# A nanobody against ThiS: mutations at the interface

An isoleucine on a strand near the C-terminus of ThiS, a bacterial sulfur carrier protein, lies where CDR2 and CDR3 of the starting nanobody meet.

Target sequence: MNVTVNGTTRQLPGATSIADLLKELGVSSEGTAVALNGAVVPRKEHGTTMLAAEDVVEVIRAVAGG

Starting nanobody (VHH): QVQLVESGGGLVQPGGSLRLSCAASGFTFSKYYMTWVRQAPGKGPEWIAVIFQNGAVLRTDSTKGRFTISRDNAKNTLYLQMTSLKPEDTALYYCAKLEVRNGVLEIAYRGPGTQVTVSS

Structures and binding changes alike are computed, and none is confirmed by measurement. Numbering runs sequentially along each chain, without an antibody scheme, and residues belong to the binder unless marked as the target's.

That isoleucine, target Ile60, initially touches Val50 and Leu105. The Leu105 backbone hydrogen-bonds with the backbone of target Val59 and Arg61, while Val104 rests against target Leu25, Val27, Val59 and Arg61. Each candidate is made from the best design so far, called the parent.

## The face around target Ile60

For the candidate carrying phenylalanine in place of Tyr33 and tyrosine in place of Leu98, predicted association with ThiS is favored over the parent's. In CDR3, Leu98 has no steady contact, whereas tyrosine reaches target Ile60 and hydrogen-bonds to the backbone of target Arg61. In CDR1, Phe33 lies against target Glu58, which Tyr33 only grazes. Either mutation could account for the gain, which comes despite framework Trp47 losing target Val40. This candidate becomes the parent.

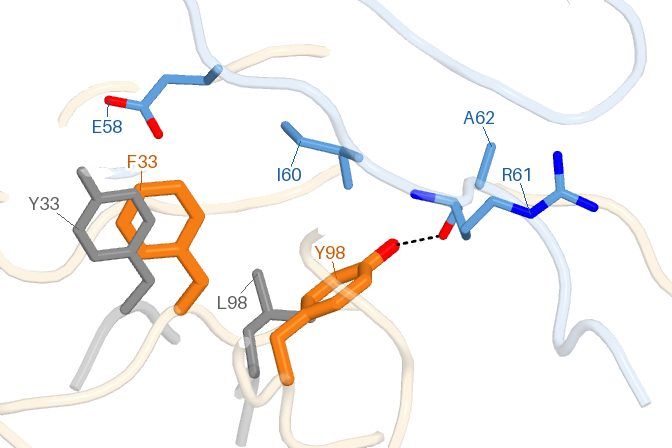
Tyrosine in place of Leu98 and phenylalanine in place of Tyr33, with old side chains gray, new ones orange, and target Glu58, Ile60, Arg61 and Ala62 blue. Only one of the repeated predictions is pictured each time, with dashes for its possible hydrogen bonds; a bond that most other predictions lack is treated as absent in the text.

With isoleucine in place of Val50 and threonine in place of Val104, the binder's hold is predicted to loosen sharply. In the parent, Val50 of CDR2 just brushes target Ile60, and Val104 sits against target Leu25, Val27 and Val59. The candidate has no reliable modelled pose, but a hydroxyl plausibly suits that hydrophobic patch poorly.

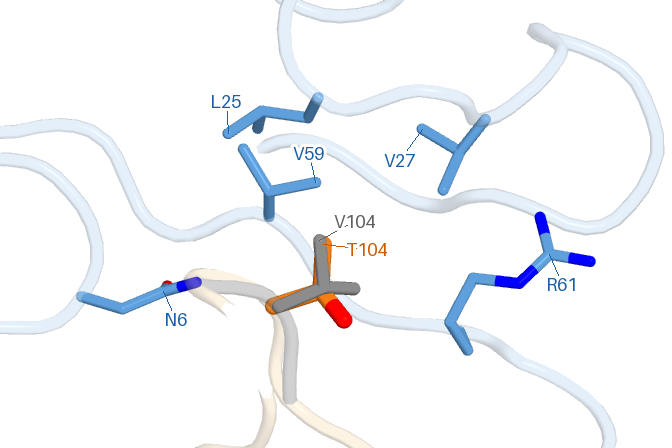
Threonine in place of Val104, near target Leu25, Val27 and Val59.

The candidate with histidine in place of Tyr32 and serine in place of Leu105 is modelled as a worse binder than the parent. Tyr32 in CDR1 has no lasting contact, while Leu105 lies against target Asn6 and Ile60. Serine probably gives up that packing, although the new arrangement is uncertain.

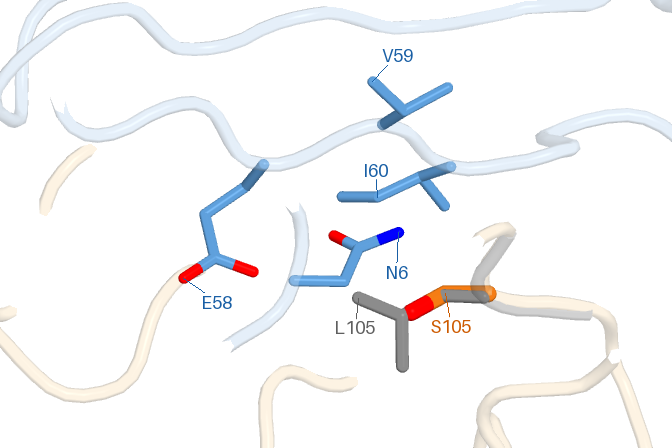
Serine in place of Leu105, near target Asn6, Val59 and Ile60.

## The CDR2 edge and the CDR3 loop

With phenylalanine in place of Leu58 and leucine in place of Val100, the nanobody is predicted to bind less avidly than the parent. Leu58 in CDR2 meets target Ala35 and Val40, and Val100 in CDR3 skims target Asn6. Both replacements are larger and may crowd the interface, though there is no dependable structure to show it.

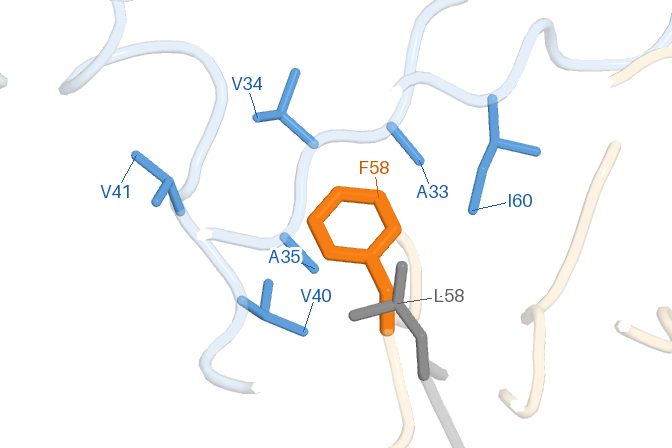
Phenylalanine in place of Leu58, near target Ala33, Ala35 and Val40.

The candidate with isoleucine in place of both Arg59 and Asn102 behaves in the prediction as a severely compromised binder. Arg59 in CDR2 hardly reaches target Val40, and Asn102 in CDR3 only grazes target Leu25. The candidate cannot be placed reliably, and these faint contacts do not explain the loss.

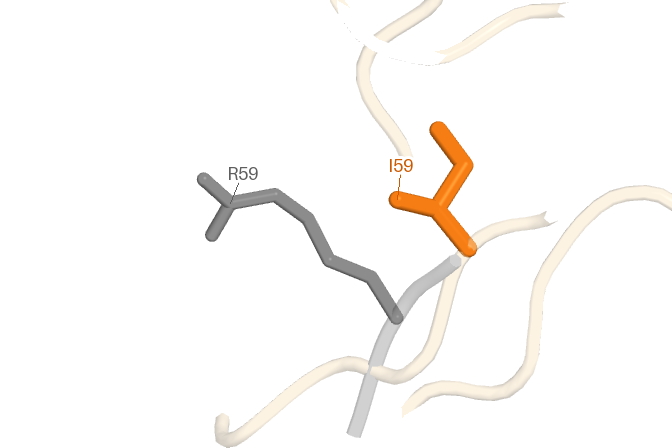
Isoleucine in place of Arg59, with no target residue close enough to draw.

The computed outcome of glutamate in place of Leu58 and phenylalanine in place of Val104 is a large loss of engagement. The new contacts are uncertain. In the parent's geometry, glutamate would bring a charge to nonpolar target Ala35 and Val40, and phenylalanine might overfill the space beside target Leu25 and Val27.

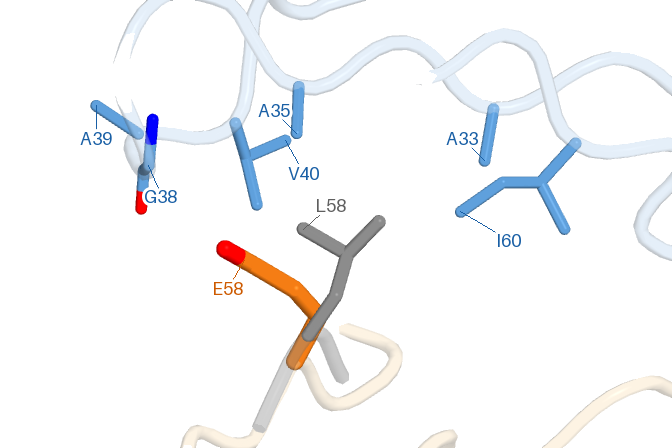
Glutamate in place of Leu58, laid onto the parent's pose near target Ala35 and Val40.

For the binder carrying valine in place of Phe33 and proline in place of Leu58, predicted association is strongly disfavored relative to the parent. No trustworthy pose emerges. Valine may fall short of target Glu58, which the ring touches, and proline could distort the CDR2 backbone facing target Ala35 and Val40.

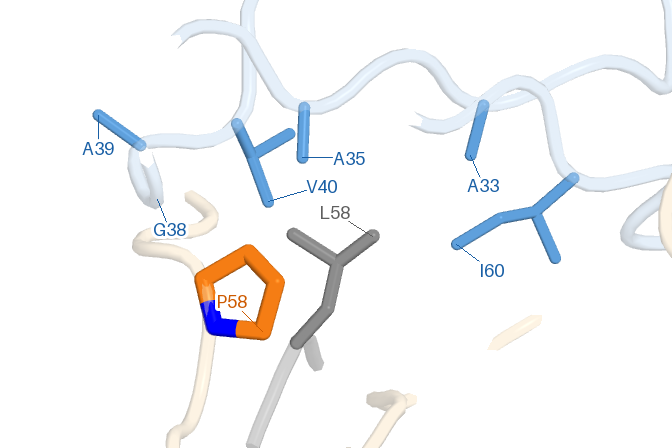
Proline in place of Leu58, near target Ala35, Gly38 and Val40.

With isoleucine in place of both Val104 and Leu105, the binder's hold is expected to loosen greatly. In the parent, these neighbors cover the patch around target Leu25 and flank target Ile60, respectively. Both mutations preserve hydrophobicity, yet the pose becomes uncertain, suggesting that exact shape matters at one position or both.

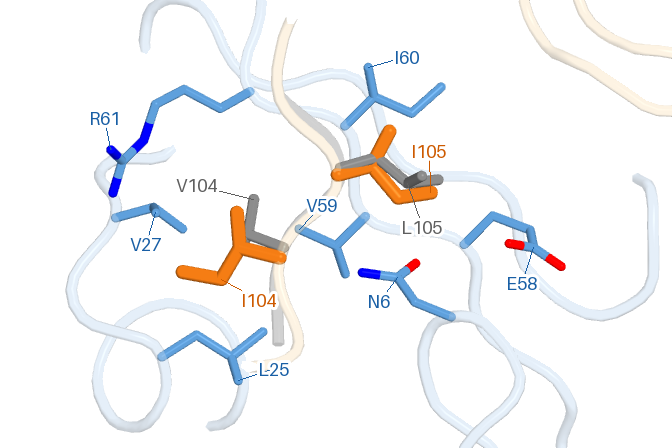
Isoleucine in place of Val104 and Leu105, near target Leu25, Val27, Val59 and Ile60.

The candidate with isoleucine in place of both Leu58 and Arg101 is modelled as a better binder than the parent. Position 58 keeps target Val40 and trades target Ala35 for Ala33. Nearby, Phe52 gains target Ala35 and Ile60, and Val50 settles against target Ile60. Position 101 in CDR3 has no steady contact before or after, so closer CDR2 packing is a plausible cause, although neither mutation is tested alone. Both carry forward.

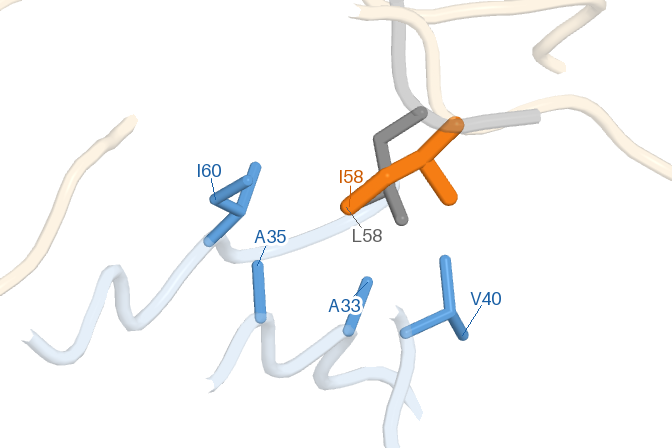
Isoleucine in place of Leu58, near target Ala33, Ala35 and Val40.

With leucine in place of Ala56 and glycine in place of Ala108, the nanobody is expected to bind more avidly than its parent. Ala56 in CDR2 has no stable contact, but the longer leucine reaches target Gly38, where the lack of a side chain leaves the backbone accessible. Neither residue at position 108 in CDR3 steadily touches ThiS. Framework Val37 and Pro45 gain target Ala64, perhaps because glycine makes room or lets the loop adjust. This candidate becomes the parent.

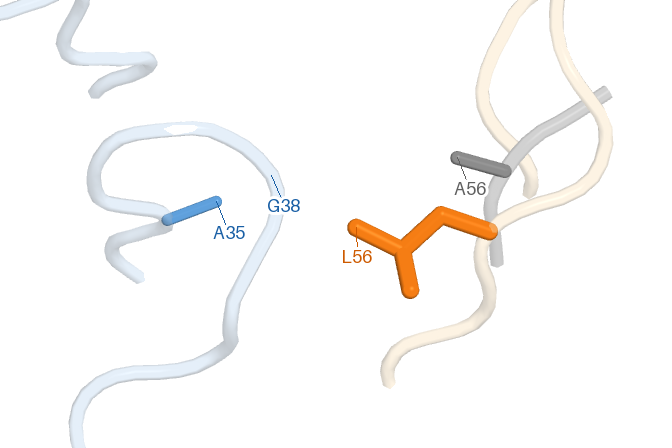
Leucine in place of Ala56, near target Ala35 and Gly38.

## CDR2 and the contacts flanking target Ile60

The candidate with valine in place of Ile58 and isoleucine in place of Tyr98 is predicted to behave as a badly compromised binder. Its placement is unresolved. Valine offers less surface to target Ala33 and Val40, while isoleucine lacks the ring that meets target Ile60 and has no hydroxyl for the backbone of target Arg61.

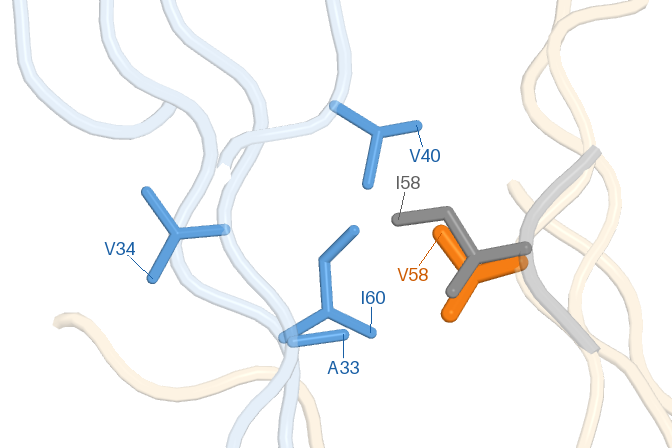
Valine in place of Ile58, laid onto the parent's pose near target Ala33 and Val40.

The predicted result of threonine in place of Leu56 and serine in place of Leu105 is a steep loss of engagement. The shorter, polar side chains probably surrender packing on target Gly38 and on target Asn6 and Ile60, respectively. No firm pose confirms this, but Ser105 has now accompanied losses with different partners.

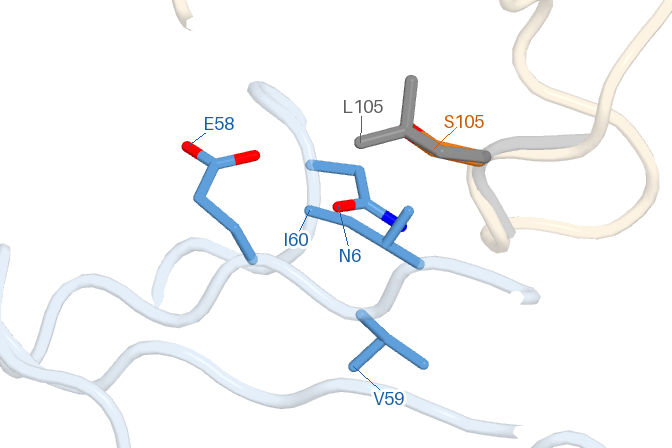
Serine in place of Leu105, beside target Asn6, Glu58, Val59 and Ile60.

For the binder carrying arginine in place of Leu56 and tryptophan in place of Tyr98, computed association is heavily disfavored relative to the parent. Arginine puts a charge where leucine meets target Gly38. Tryptophan remains aromatic, but may fit poorly on target Ile60 and miss the hydrogen bond to target Arg61. The modelled complex is too uncertain to tell.

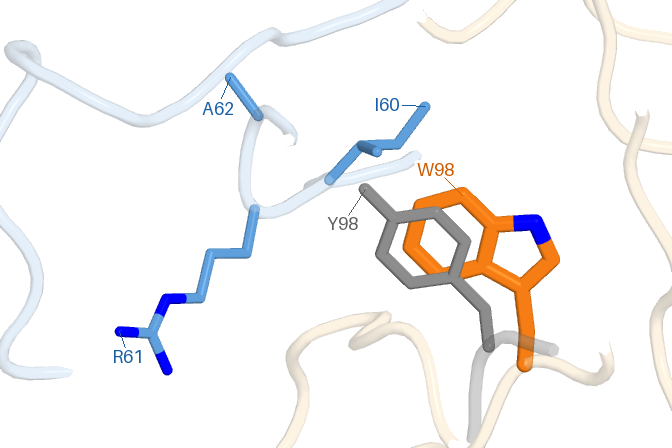
Tryptophan in place of Tyr98, near target Ile60, Arg61 and Ala62.

With histidine in place of Leu56 and leucine in place of Tyr98, the binder's hold is predicted to weaken drastically. Returning to the original leucine removes the side chain's ability to hydrogen-bond to target Arg61, and histidine offers target Gly38 a more polar surface. Either could contribute, and no clear pose is available.

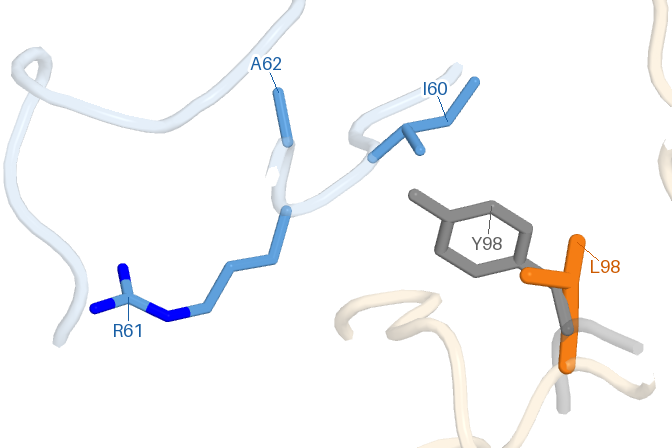
Leucine in place of Tyr98, near target Ile60, Arg61 and Ala62.

## CDR3 along the target strand

The candidate with tryptophan in place of Tyr98 and isoleucine in place of Val104 is modelled as a far worse binder than the parent. Both mutations add bulk, one at target Ile60 and the other against target Leu25, Val27, Val59 and Arg61. Each also appears in an earlier loss, which suggests poor fit, though the new contacts cannot be assigned.

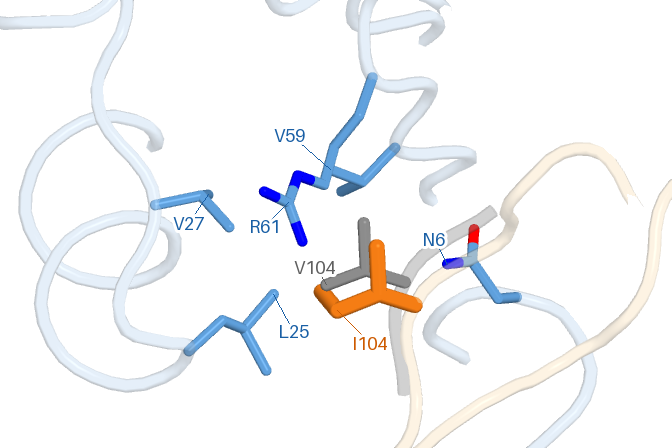
Isoleucine in place of Val104, near target Leu25, Val27, Val59 and Arg61.

With threonine in place of Val100 and glutamate in place of Leu105, the nanobody is predicted to bind much less avidly than the parent. Both original residues lean on target Asn6 in this parent, and neither replacement does. Trp47 also loses target Val63. Glu105 retains the backbone hydrogen bonds to target Val59 and Arg61 and still touches target Ile60, so backbone pairing appears insufficient without nonpolar packing around it.

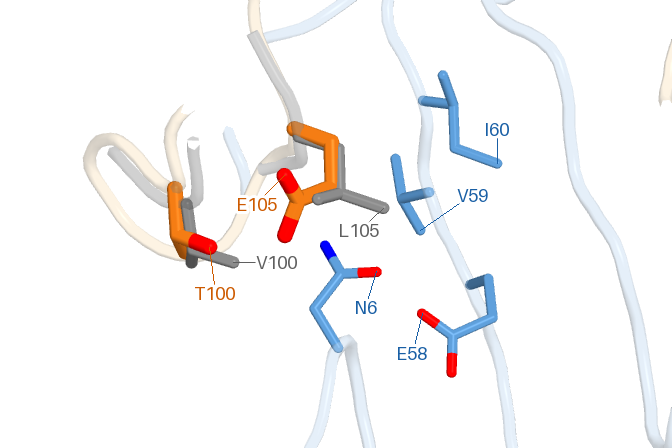
Glutamate in place of Leu105 and threonine in place of Val100, near target Asn6, Glu58 and Ile60.

The candidate with phenylalanine in place of Val104 and aspartate in place of Glu106 is expected to behave as a greatly weakened binder. Its binding geometry is unsettled. The ring may again be too large for the patch at target Leu25 and Val27, while the shorter aspartate may lose the contact Glu106 makes with target Arg61.

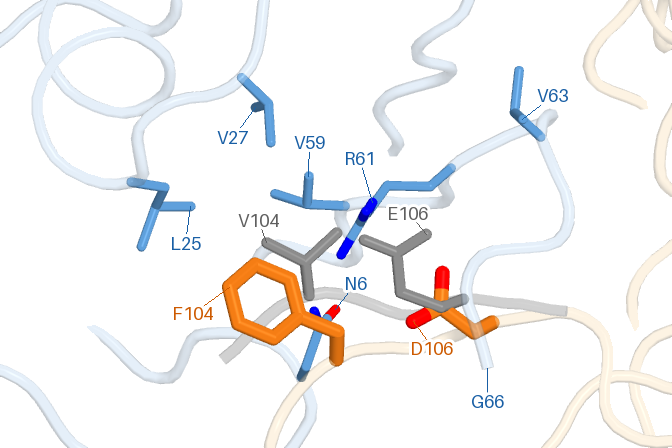
Phenylalanine in place of Val104 and aspartate in place of Glu106, near target Leu25, Val27 and Arg61.

## The whole interface

The best design carries Phe33, Leu56, Ile58, Tyr98, Ile101 and Gly108. It is predicted to bind far better than the starting nanobody, with moderate confidence in the modelled interface.

Final sequence: QVQLVESGGGLVQPGGSLRLSCAASGFTFSKYFMTWVRQAPGKGPEWIAVIFQNGLVIRTDSTKGRFTISRDNAKNTLYLQMTSLKPEDTALYYCAKYEVINGVLEIGYRGPGTQVTVSS

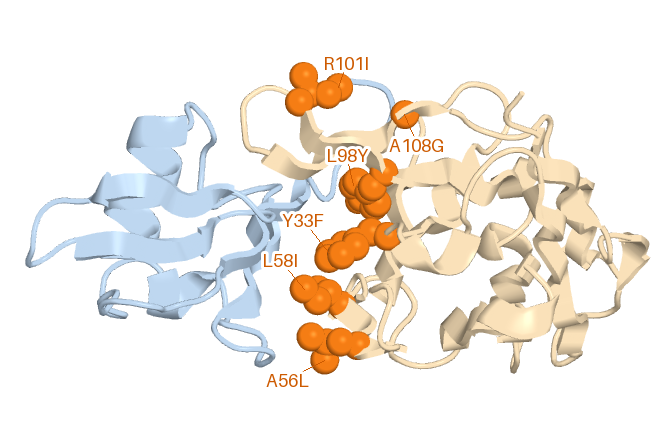
The final complex, with ThiS pale blue, the nanobody pale orange, and side chains that differ from the start as orange spheres.

The predictions favor a CDR3 that pairs its backbone with target Val59 and Arg61 and supports that pairing with closely fitted nonpolar side chains. That means valine at 104 for target Leu25 and Val27, leucine at 105 for target Asn6 and Ile60, and valine at 100 for target Asn6. At 98 they favor tyrosine, which combines a ring on target Ile60 with a hydrogen bond to the backbone of target Arg61.

Around this core, the favored design has aromatic Phe33 and Phe52 against target Glu58 and Ile60, Leu56 reaching target Gly38, and Ile58 on target Ala33 and Val40. Framework Val37, Pro45 and Trp47 cover the target's tail from Ala62 to Ala64.

The predictions argue against polar or charged residues at 56, 58, 104 and 105, extra bulk at 104, phenylalanine or proline at 58, and exchanging Tyr98 for tryptophan or an aliphatic residue. Because every candidate pairs mutations, these preferences are inferences, best supported at 98, 104 and 105, where predicted losses recur with different partners.